Designing a nanobody against the putative uridine kinase C227.14

The target, putative uridine kinase C227.14 from Schizosaccharomyces pombe: MALQVDAPDVSSYDELYNRAVELLKHQQRVLIGLAGGPGSGKSTLCAILAKAWNERFGSEIVKIIPMDGFHYSLEELDRFDNPEKARALRGAEWTFDADLFYSLVRLMKKITDRELYAPSFDHAIGDPVVDDICVEPKNRILIFEGNYLLLNKPPWSDACKLYDIKAYLPVEHSVARARVAHRHLVSGLCATEEEAIERTDRNDMINLTFVEKNMVTPDIVLQQLRLKTVKTSSL

The starting nanobody: QWQLVESGGGLVQAGGSLRLSCTASGFTFSRYYMGWYRQTAGNEREWVAFITWGGKTIYADSVKGRFTISRDNAKNTVYLQMNSLKPEDTAVYYCAAFPEPGDYDYWGQGTPVTVSS

Modelled complex:
């Protein structure tokens, strides 16, 4: 049985929770922008947090809205000036429909009394699925998560003005590089470890550096996920 | 300037039907949620229906099963098919885009609907 997690490992998660709950006393909906570069583990962290917080509340108070539903579709990328490059570099900031993302953030901030819908990304299809995520009035905490949520570039930076809490999950470059390369190999995107590392260096690590150099100041810097040292029984 | 122009209202007997139209200009219509609201004298505007950019429809409980919202992106037009009309459906009907194309709310003239008993 895993031991209880040390306070330093989860103190930033508790800070995020406590700030969100405090805001819920004064407003119907709390928007969290949770950013992290490729290989940061932000999607896994968000899933763990959402599960833990929903269990504490006894309801689905948290809904996660991943930025990856806002990829331009493959059909849209095929209409770019250089479609082969656009497909090869999918995941770069300019391969996302940032304006549509900003529109959704505005919508979710303003309208809290009826169901609304956000796109998701279907990995089996390899493309976005419109209207796949239902956001209901009971979903009073929305966690938007993605690489570019805190980017200091419009319209990403305009969306930052709408988040109640800006959170960032940093990752050491060697850790990110290893995680992303492994994912490329396991997913079958790359046939060999050497190919996976080369692709990671030419795409994902560039995107990570871009995020790190061009982000707005977060409200909270989150601790890296340590699943093997984290005891979920206390959540 | 962007615009929303409502039409199709009129006088109809209870149990009857009307189809409202709203034509949009000045913004990329297909990238917006479209909706209908209605307002009676002395009251705040009441939400009626939404349609997402993907075509999913959401209705207020008071109209569910009787009203149908639809959109034609090629014509920059959103519709409200109103069936089994009741006297309490009497209102001025307005369409809206979400989020607003500009930085502020815009409400057109609306289209009045009167349902007589």
């Amino acid at each position: 049985m895993a031991l209880q997690v040390d306070a330093p490992d989860v103190s930033s998660y508790d800070e995020l929770y406590n700030r969100a709950v405090e805001l819920l006393k004064h407003q119907q909906r709390v928007l969290i922008g949770l950013a992290g570069g490729p290989g940061s583990g932000k999607s896994t962290l968000c899933a763990i947090l959402a599960k833990a917080w929903n269990e504490r509340f006894g309801s689905e108070i948290v809904k996660i809205i991943p930025m990856d539903g806002f990829h331009y579709s493959l059909e849209e990328l095929d209409r770019f000036d250089n479609p082969e490059k656009a497909r090869a570099l999918r995941g770069a900031e300019w391969t996302f429909d940032a304006d549509l993302f900003y529109s959704l953030v505005r919508l979710m901030k303003k309208i809290t009394d009826r169901e609304l819908y956000a796109p998701s990304f279907d990995h089996a299809i390899g493309d976005p699925v419109v209207d796949d995520i239902c956001v209901e009035p009971k979903n009073r905490i929305l966690i938007f998560e993605g690489n570019y949520l805190l980017l200091n570039k419009p319209p990403w930076s305009d969306a930052c003005k709408l988040y109640d809490i800006k959170a960032y999950l940093p990752v050491e470059h060697s850790v990110a590089r290893a995680r992303v390369a492994h994912r490329h190999l396991v997913s079958g995107l790359c046939a060999t470890e050497e190919e996976a590392i080369e692709r990671t260096d030419r795409n994902d690590m560039i995107n990570l550096t871009f995020v790190e150099k061009n982000m707005v100041t977060p409200d909270i810097v989150l601790q890296q996920l340590r699943l093997k040292t984290v005891k979920t029984s206390s959540l | 300037q962007w615009q929303l122009v409502e039409s199709g209202g009129g006088l109809v007997q209870a149990g009857g039907s009307l189809r409202l139209s709203c034509t949009a200009s000045g913004f990329t219509f297909s990238r917006y949620y479209m909706g209908w609201y209605r307002q009676t004298a002395g009251n705040e505007r009441e939400w009626v229906a939404f349609i997402t950019w993907g075509g999913k429809t959401i209705y207020a409980d008071s109209v569910k099963g009787r009203f149908t919202i639809s959109r034609d992106n090629a014509k920059n037009t959103v519709y409200l098919q109103m069936n089994s009309l009741k006297p309490e459906d009497t209102a001025v009907y307005y369409c809206a885009a979400f989020p607003e194309p500009g930085d502020y709310d815009y409400w057109g003239q609306g289209t009045p609907v009167t349902v007589s008993s």

Numbering is sequential along each chain, with no antibody scheme. Every structure and effect reported here came from computational prediction, not measurement.

The target site combined hydrophobic residues (L100, L107, I111, L116, Y117) with charged ones (D97, R106, K110, R114, D131). The nanobody engaged it with all three binding loops, CDR1 to CDR3, and its framework residues Y37 and W47. Each variant was compared with its parent, the best design up to that point.

The variant T52Q/G102D came out far behind in the prediction. In the parent, T52 in CDR2 lay against target Y117 and hydrogen-bonded to D131, while the backbone of G102 in CDR3 bonded to target R106. The variant could not be placed reliably on the target. A longer side chain at 52 or the loss of glycine's flexibility may have spoiled the fit.

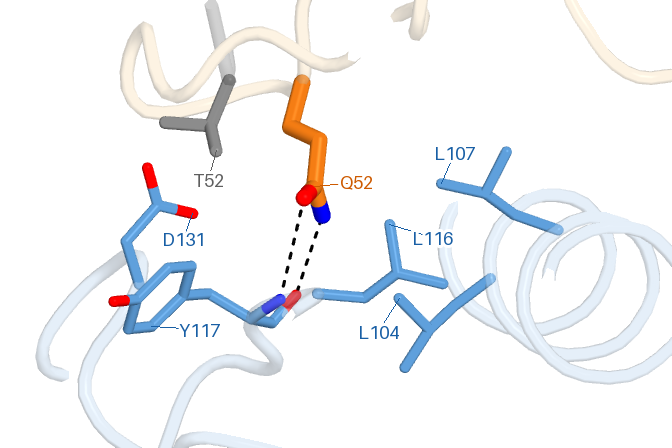
T52Q near target L116, Y117 and D131, with the old side chain gray, the new one orange and target residues blue. Dashes in these pictures mark polar contacts in a single prediction; the text follows the consensus of the predictions, so the two can differ.

With S30R/A97T/F98I, predicted binding was essentially unchanged. In CDR1, R30 formed a salt bridge to target E76, where serine had had no partner. In CDR3, I98 met target L107 in place of the phenylalanine's contact with I111, and position 97 stayed out of contact. These effects were either small or offsetting, and the parent was kept.

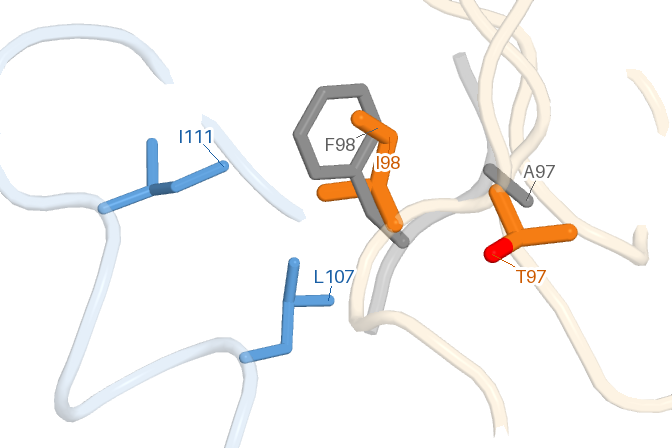
F98I and A97T with target L107 and I111.

For T52H/I58Y, predicted affinity fell steeply. Both original CDR2 residues had rested against target Y117, with T52 also reaching D131 and I58 reaching E115. No dependable binding arrangement emerged for the variant. The rings may have been too bulky here, though neither could be blamed individually.

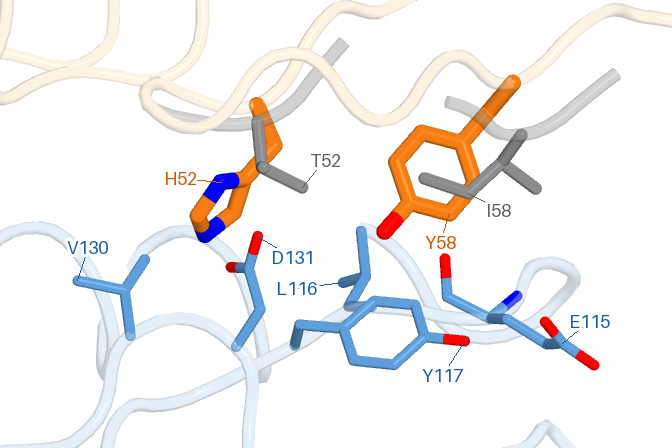
I58Y and T52H near target E115, Y117 and D131.

F98I/D103E came out ahead in the prediction and became the parent. Position 98 again traded target I111 for L107, while neither acid at binder position 103 held a contact. A branched aliphatic side chain may have suited this hydrophobic helix face better than a ring, but the paired mutations left the credit uncertain.

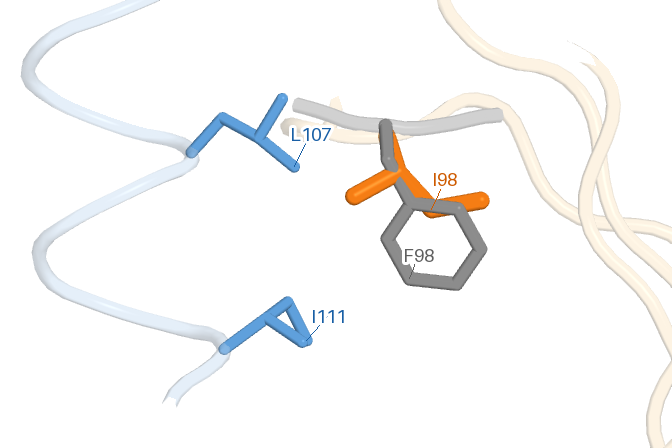
F98I beside target L107 and I111.

Predicted binding was much weaker for F50W/E103D. Tryptophan in CDR2 touched the same target residues as phenylalanine, I111, R114 and L116, and binder position 103 remained unengaged. Binder R31 and P99 even gained contacts, so the contacts did not explain the loss. Possibly the larger ring strained a snug fit.

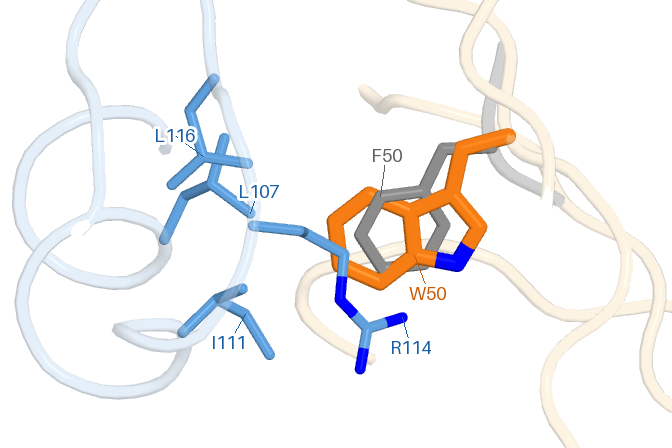
F50W among target L107, I111, R114 and L116.

S30R/A96V/E103D was predicted to be harmful. R30 gained a salt bridge to target D97, and neighboring R31 added contacts with target D99 and S103. Neither CDR3 position held the target before or after. Valine might have disturbed the base of that loop, but the contacts showed no cause.

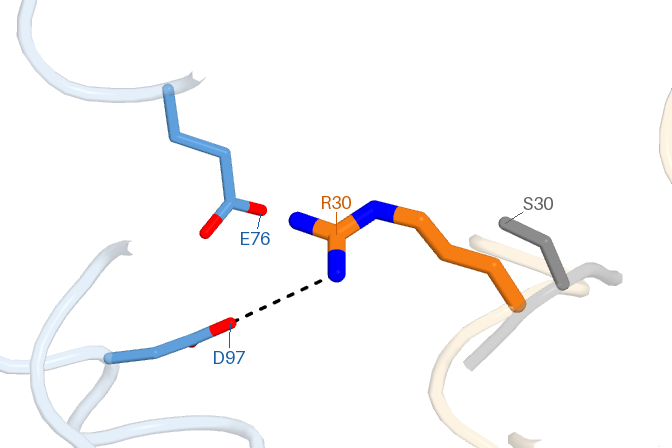
S30R near target E76 and D97.

With S30R/W53L/Y106H, predicted affinity rose slightly, and all three mutations were carried forward. R30 now bridged both E76 and D97 of the target, and binder R31 added a salt bridge to D99, a plausible benefit of matching positive charge to an acidic patch. In CDR2, leucine kept the tryptophan's contact with target L104 but gave up L100, and binder T52 and I58 lost some packing. Position 106 in CDR3 had no lasting contact in either form.

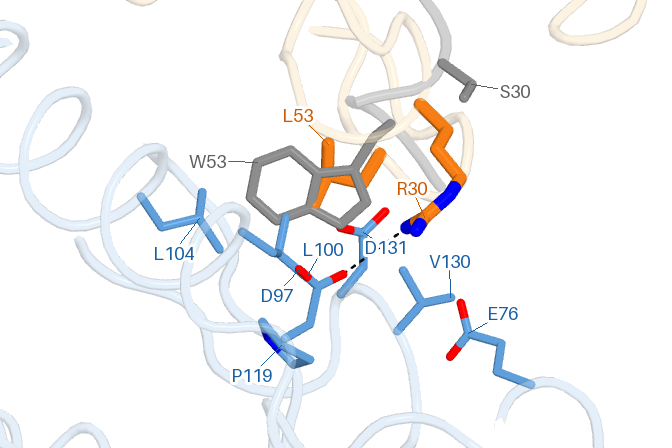
W53L and S30R with target E76, D97, L100 and L104.

L53F/I58H/E103D came out slightly behind in the prediction. F53 reached target L100 as well as L104, and H58 settled against E115, which isoleucine had only grazed in this parent. Binder position 103 stayed free, while F50 lost target I111. A gain at one position could have been hidden by a cost at another.

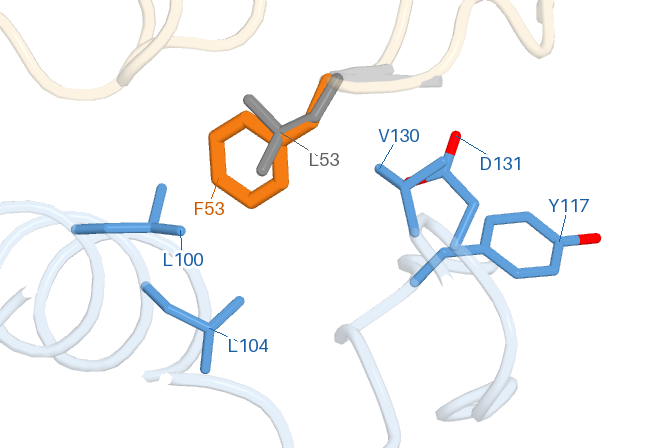
L53F near target L100, L104 and Y117.

Predicted affinity decreased with L53W/E103D/Y104F. The restored tryptophan covered target L100 and L104, and binder T52 and I58 regained packing against Y117. Neither mutated CDR3 residue engaged the target. The added contacts offered no explanation for the decline.

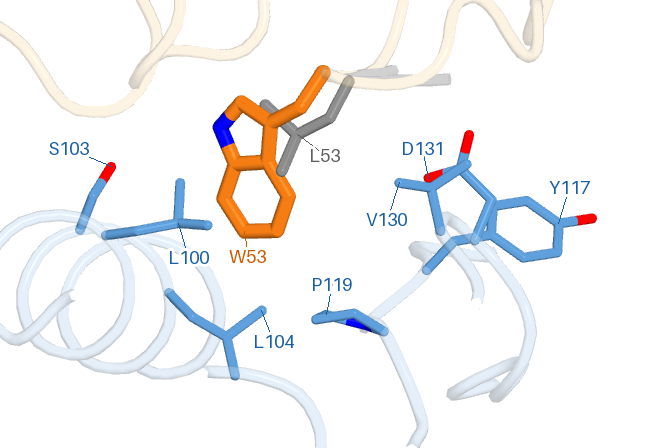
L53W near target L100, S103 and L104.

For Y33W/E103D/H106Y, predicted binding was weaker. Y33 in CDR1 had lain against target L107 and L116 and hydrogen-bonded to the backbone of Y117. Tryptophan touched all three but, lacking the hydroxyl, lost that bond. Binder R30 also lost its salt bridges, and either loss may have mattered. D103 only brushed target Y102 and R106, and binder position 106 remained unengaged.

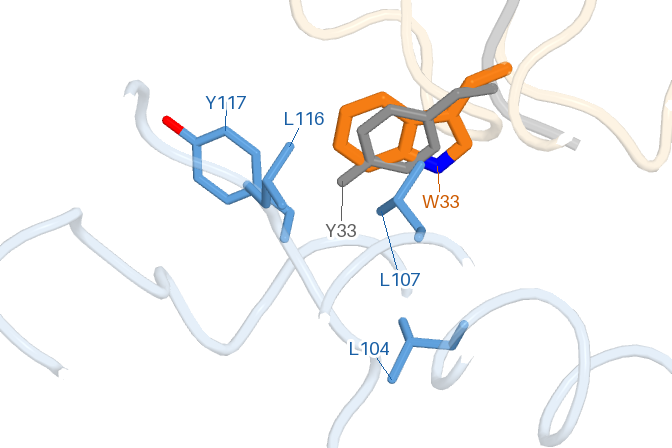
Y33W beside target L107, L116 and Y117.

E103D alone was predicted to be harmless, with no gain to displace the parent. Neither acid held the target. This suggested that the earlier losses involving E103D came from its companion mutations, and that F98I drove the gain of F98I/D103E, although the backgrounds differed.

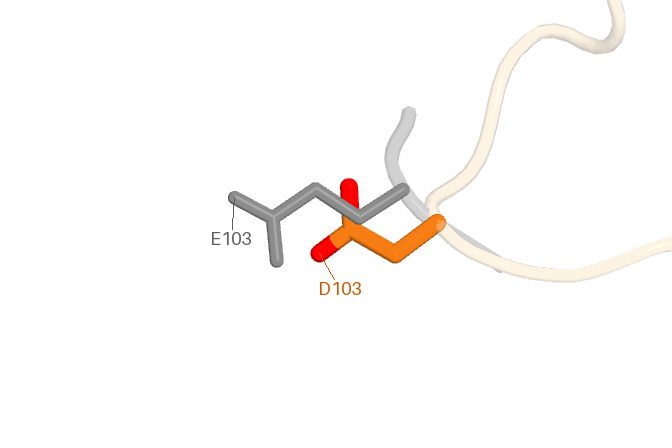
E103D, with no target residue near enough to be drawn.

Predicted affinity increased with L53F/Y104F, which became the parent. F53 added target L100 to the leucine's contact with L104, and binder T52 and I58 recovered their packing against Y117, though the backbone of G54 lost a bond to target D131. Binder position 104 stayed out of contact. Apart from the apparently neutral exchange at 103, this variant differed from L53W/E103D/Y104F only at 53, so phenylalanine probably fitted the two leucines better than tryptophan did.

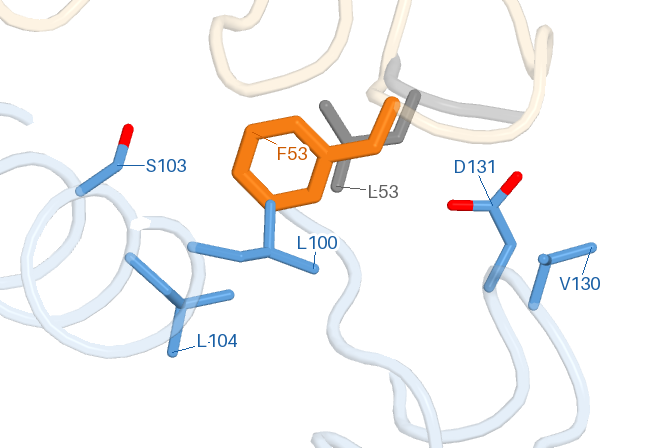
L53F near target L100, S103 and L104.

E103D/H106S came out level in the prediction and was not adopted. Both CDR3 positions lacked stable target contacts before and after, consistent with their tolerating these changes.

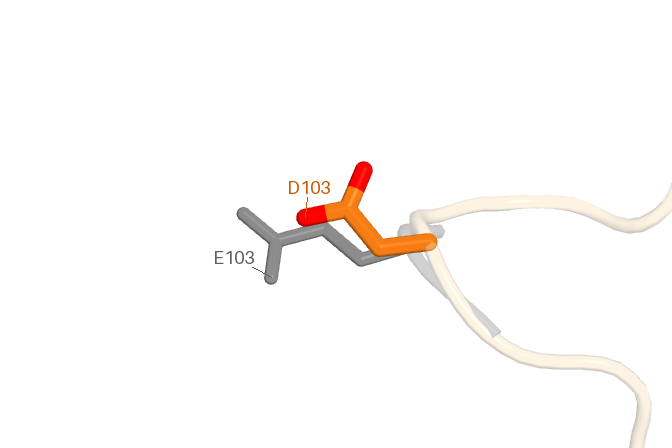
E103D, with no target residue within drawing range.

I58Q/E103D was predicted to be harmful. Isoleucine had lain against target E115 and Y117, whereas glutamine kept E115, bonding to its backbone, and left Y117. Binder T52 lost packing too, although G54 and G102 gained backbone hydrogen bonds. Since E103D alone had been neutral, the likely lesson was that new polar bonds did not repay the lost packing around Y117.

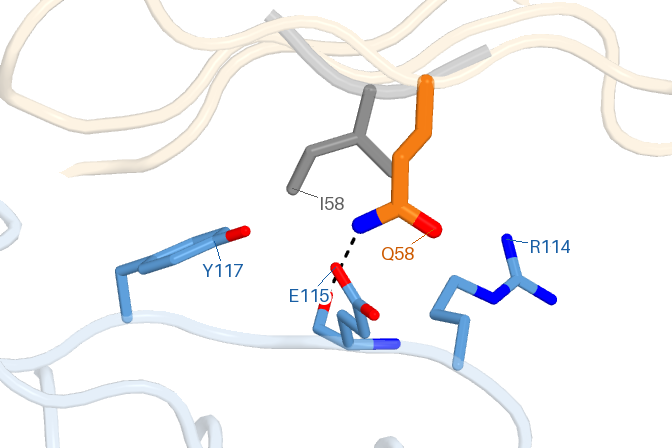
I58Q beside target R114, E115 and Y117.

With I58Q/E103D/F104Y, predicted affinity fell. Q58 bonded to the backbone of target E115 but kept none of the isoleucine's packing. Binder T52 loosened again and F50 lost target I111, while binder positions 103 and 104 stayed out of contact. Restoring tyrosine thus did not rescue the glutamine variant.

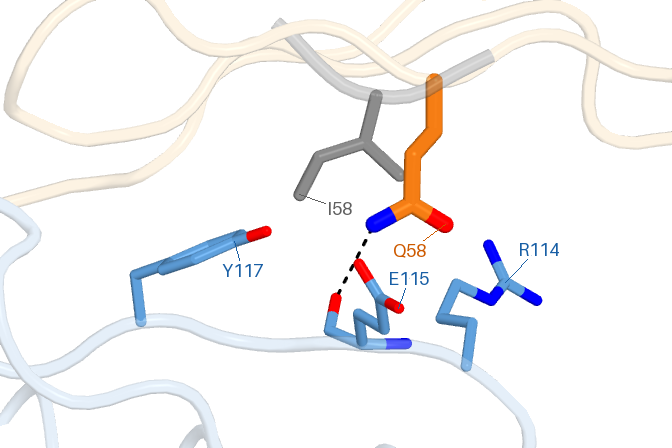
I58Q with target R114, E115 and Y117.

The best design carried S30R/W53F/F98I/D103E/Y104F/Y106H and came out far ahead of the start in the prediction, with a confidently modelled interface.

Its sequence: QWQLVESGGGLVQAGGSLRLSCTASGFTFRRYYMGWYRQTAGNEREWVAFITFGGKTIYADSVKGRFTISRDNAKNTVYLQMNSLKPEDTAVYYCAAIPEPGEFDHWGQGTPVTVSS

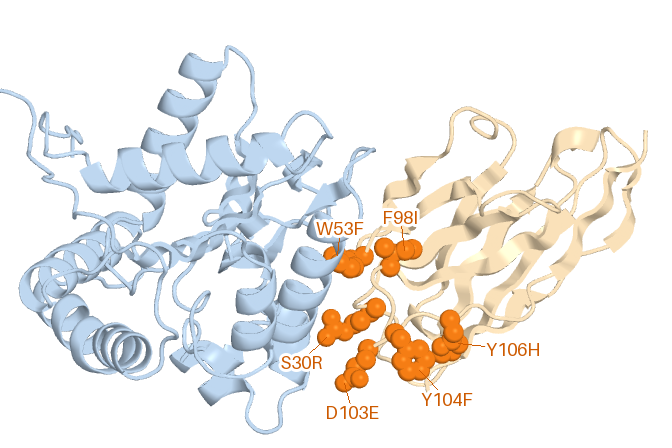
The final complex, with the target pale blue, the binder pale orange and side chains that differ from the start as orange spheres.

Overall, the predictions favored hydrophobic side chains of well-matched size: binder F50 against target I111, R114 and L116, F53 against L100 and L104, I58 against E115 and Y117, and I98 with P99 around L107. They also favored keeping Y33 and the compact T52, which combined packing with hydrogen bonds to target Y117 and D131, respectively. Complementary charges completed the interface, with binder R30 and R31 facing target E76, D97 and D99, and binder E100 facing R106 and K110, although none of these was tested alone. Binder positions 103 and 106 appeared tolerant.

The predictions disfavored variants with tryptophan at 33 or 50, glutamine or histidine at 52, or a polar or aromatic replacement for I58, and leaned toward phenylalanine over tryptophan at 53. Most of that evidence came from combined mutations, but it repeatedly showed that extra contacts did not guarantee stronger predicted binding.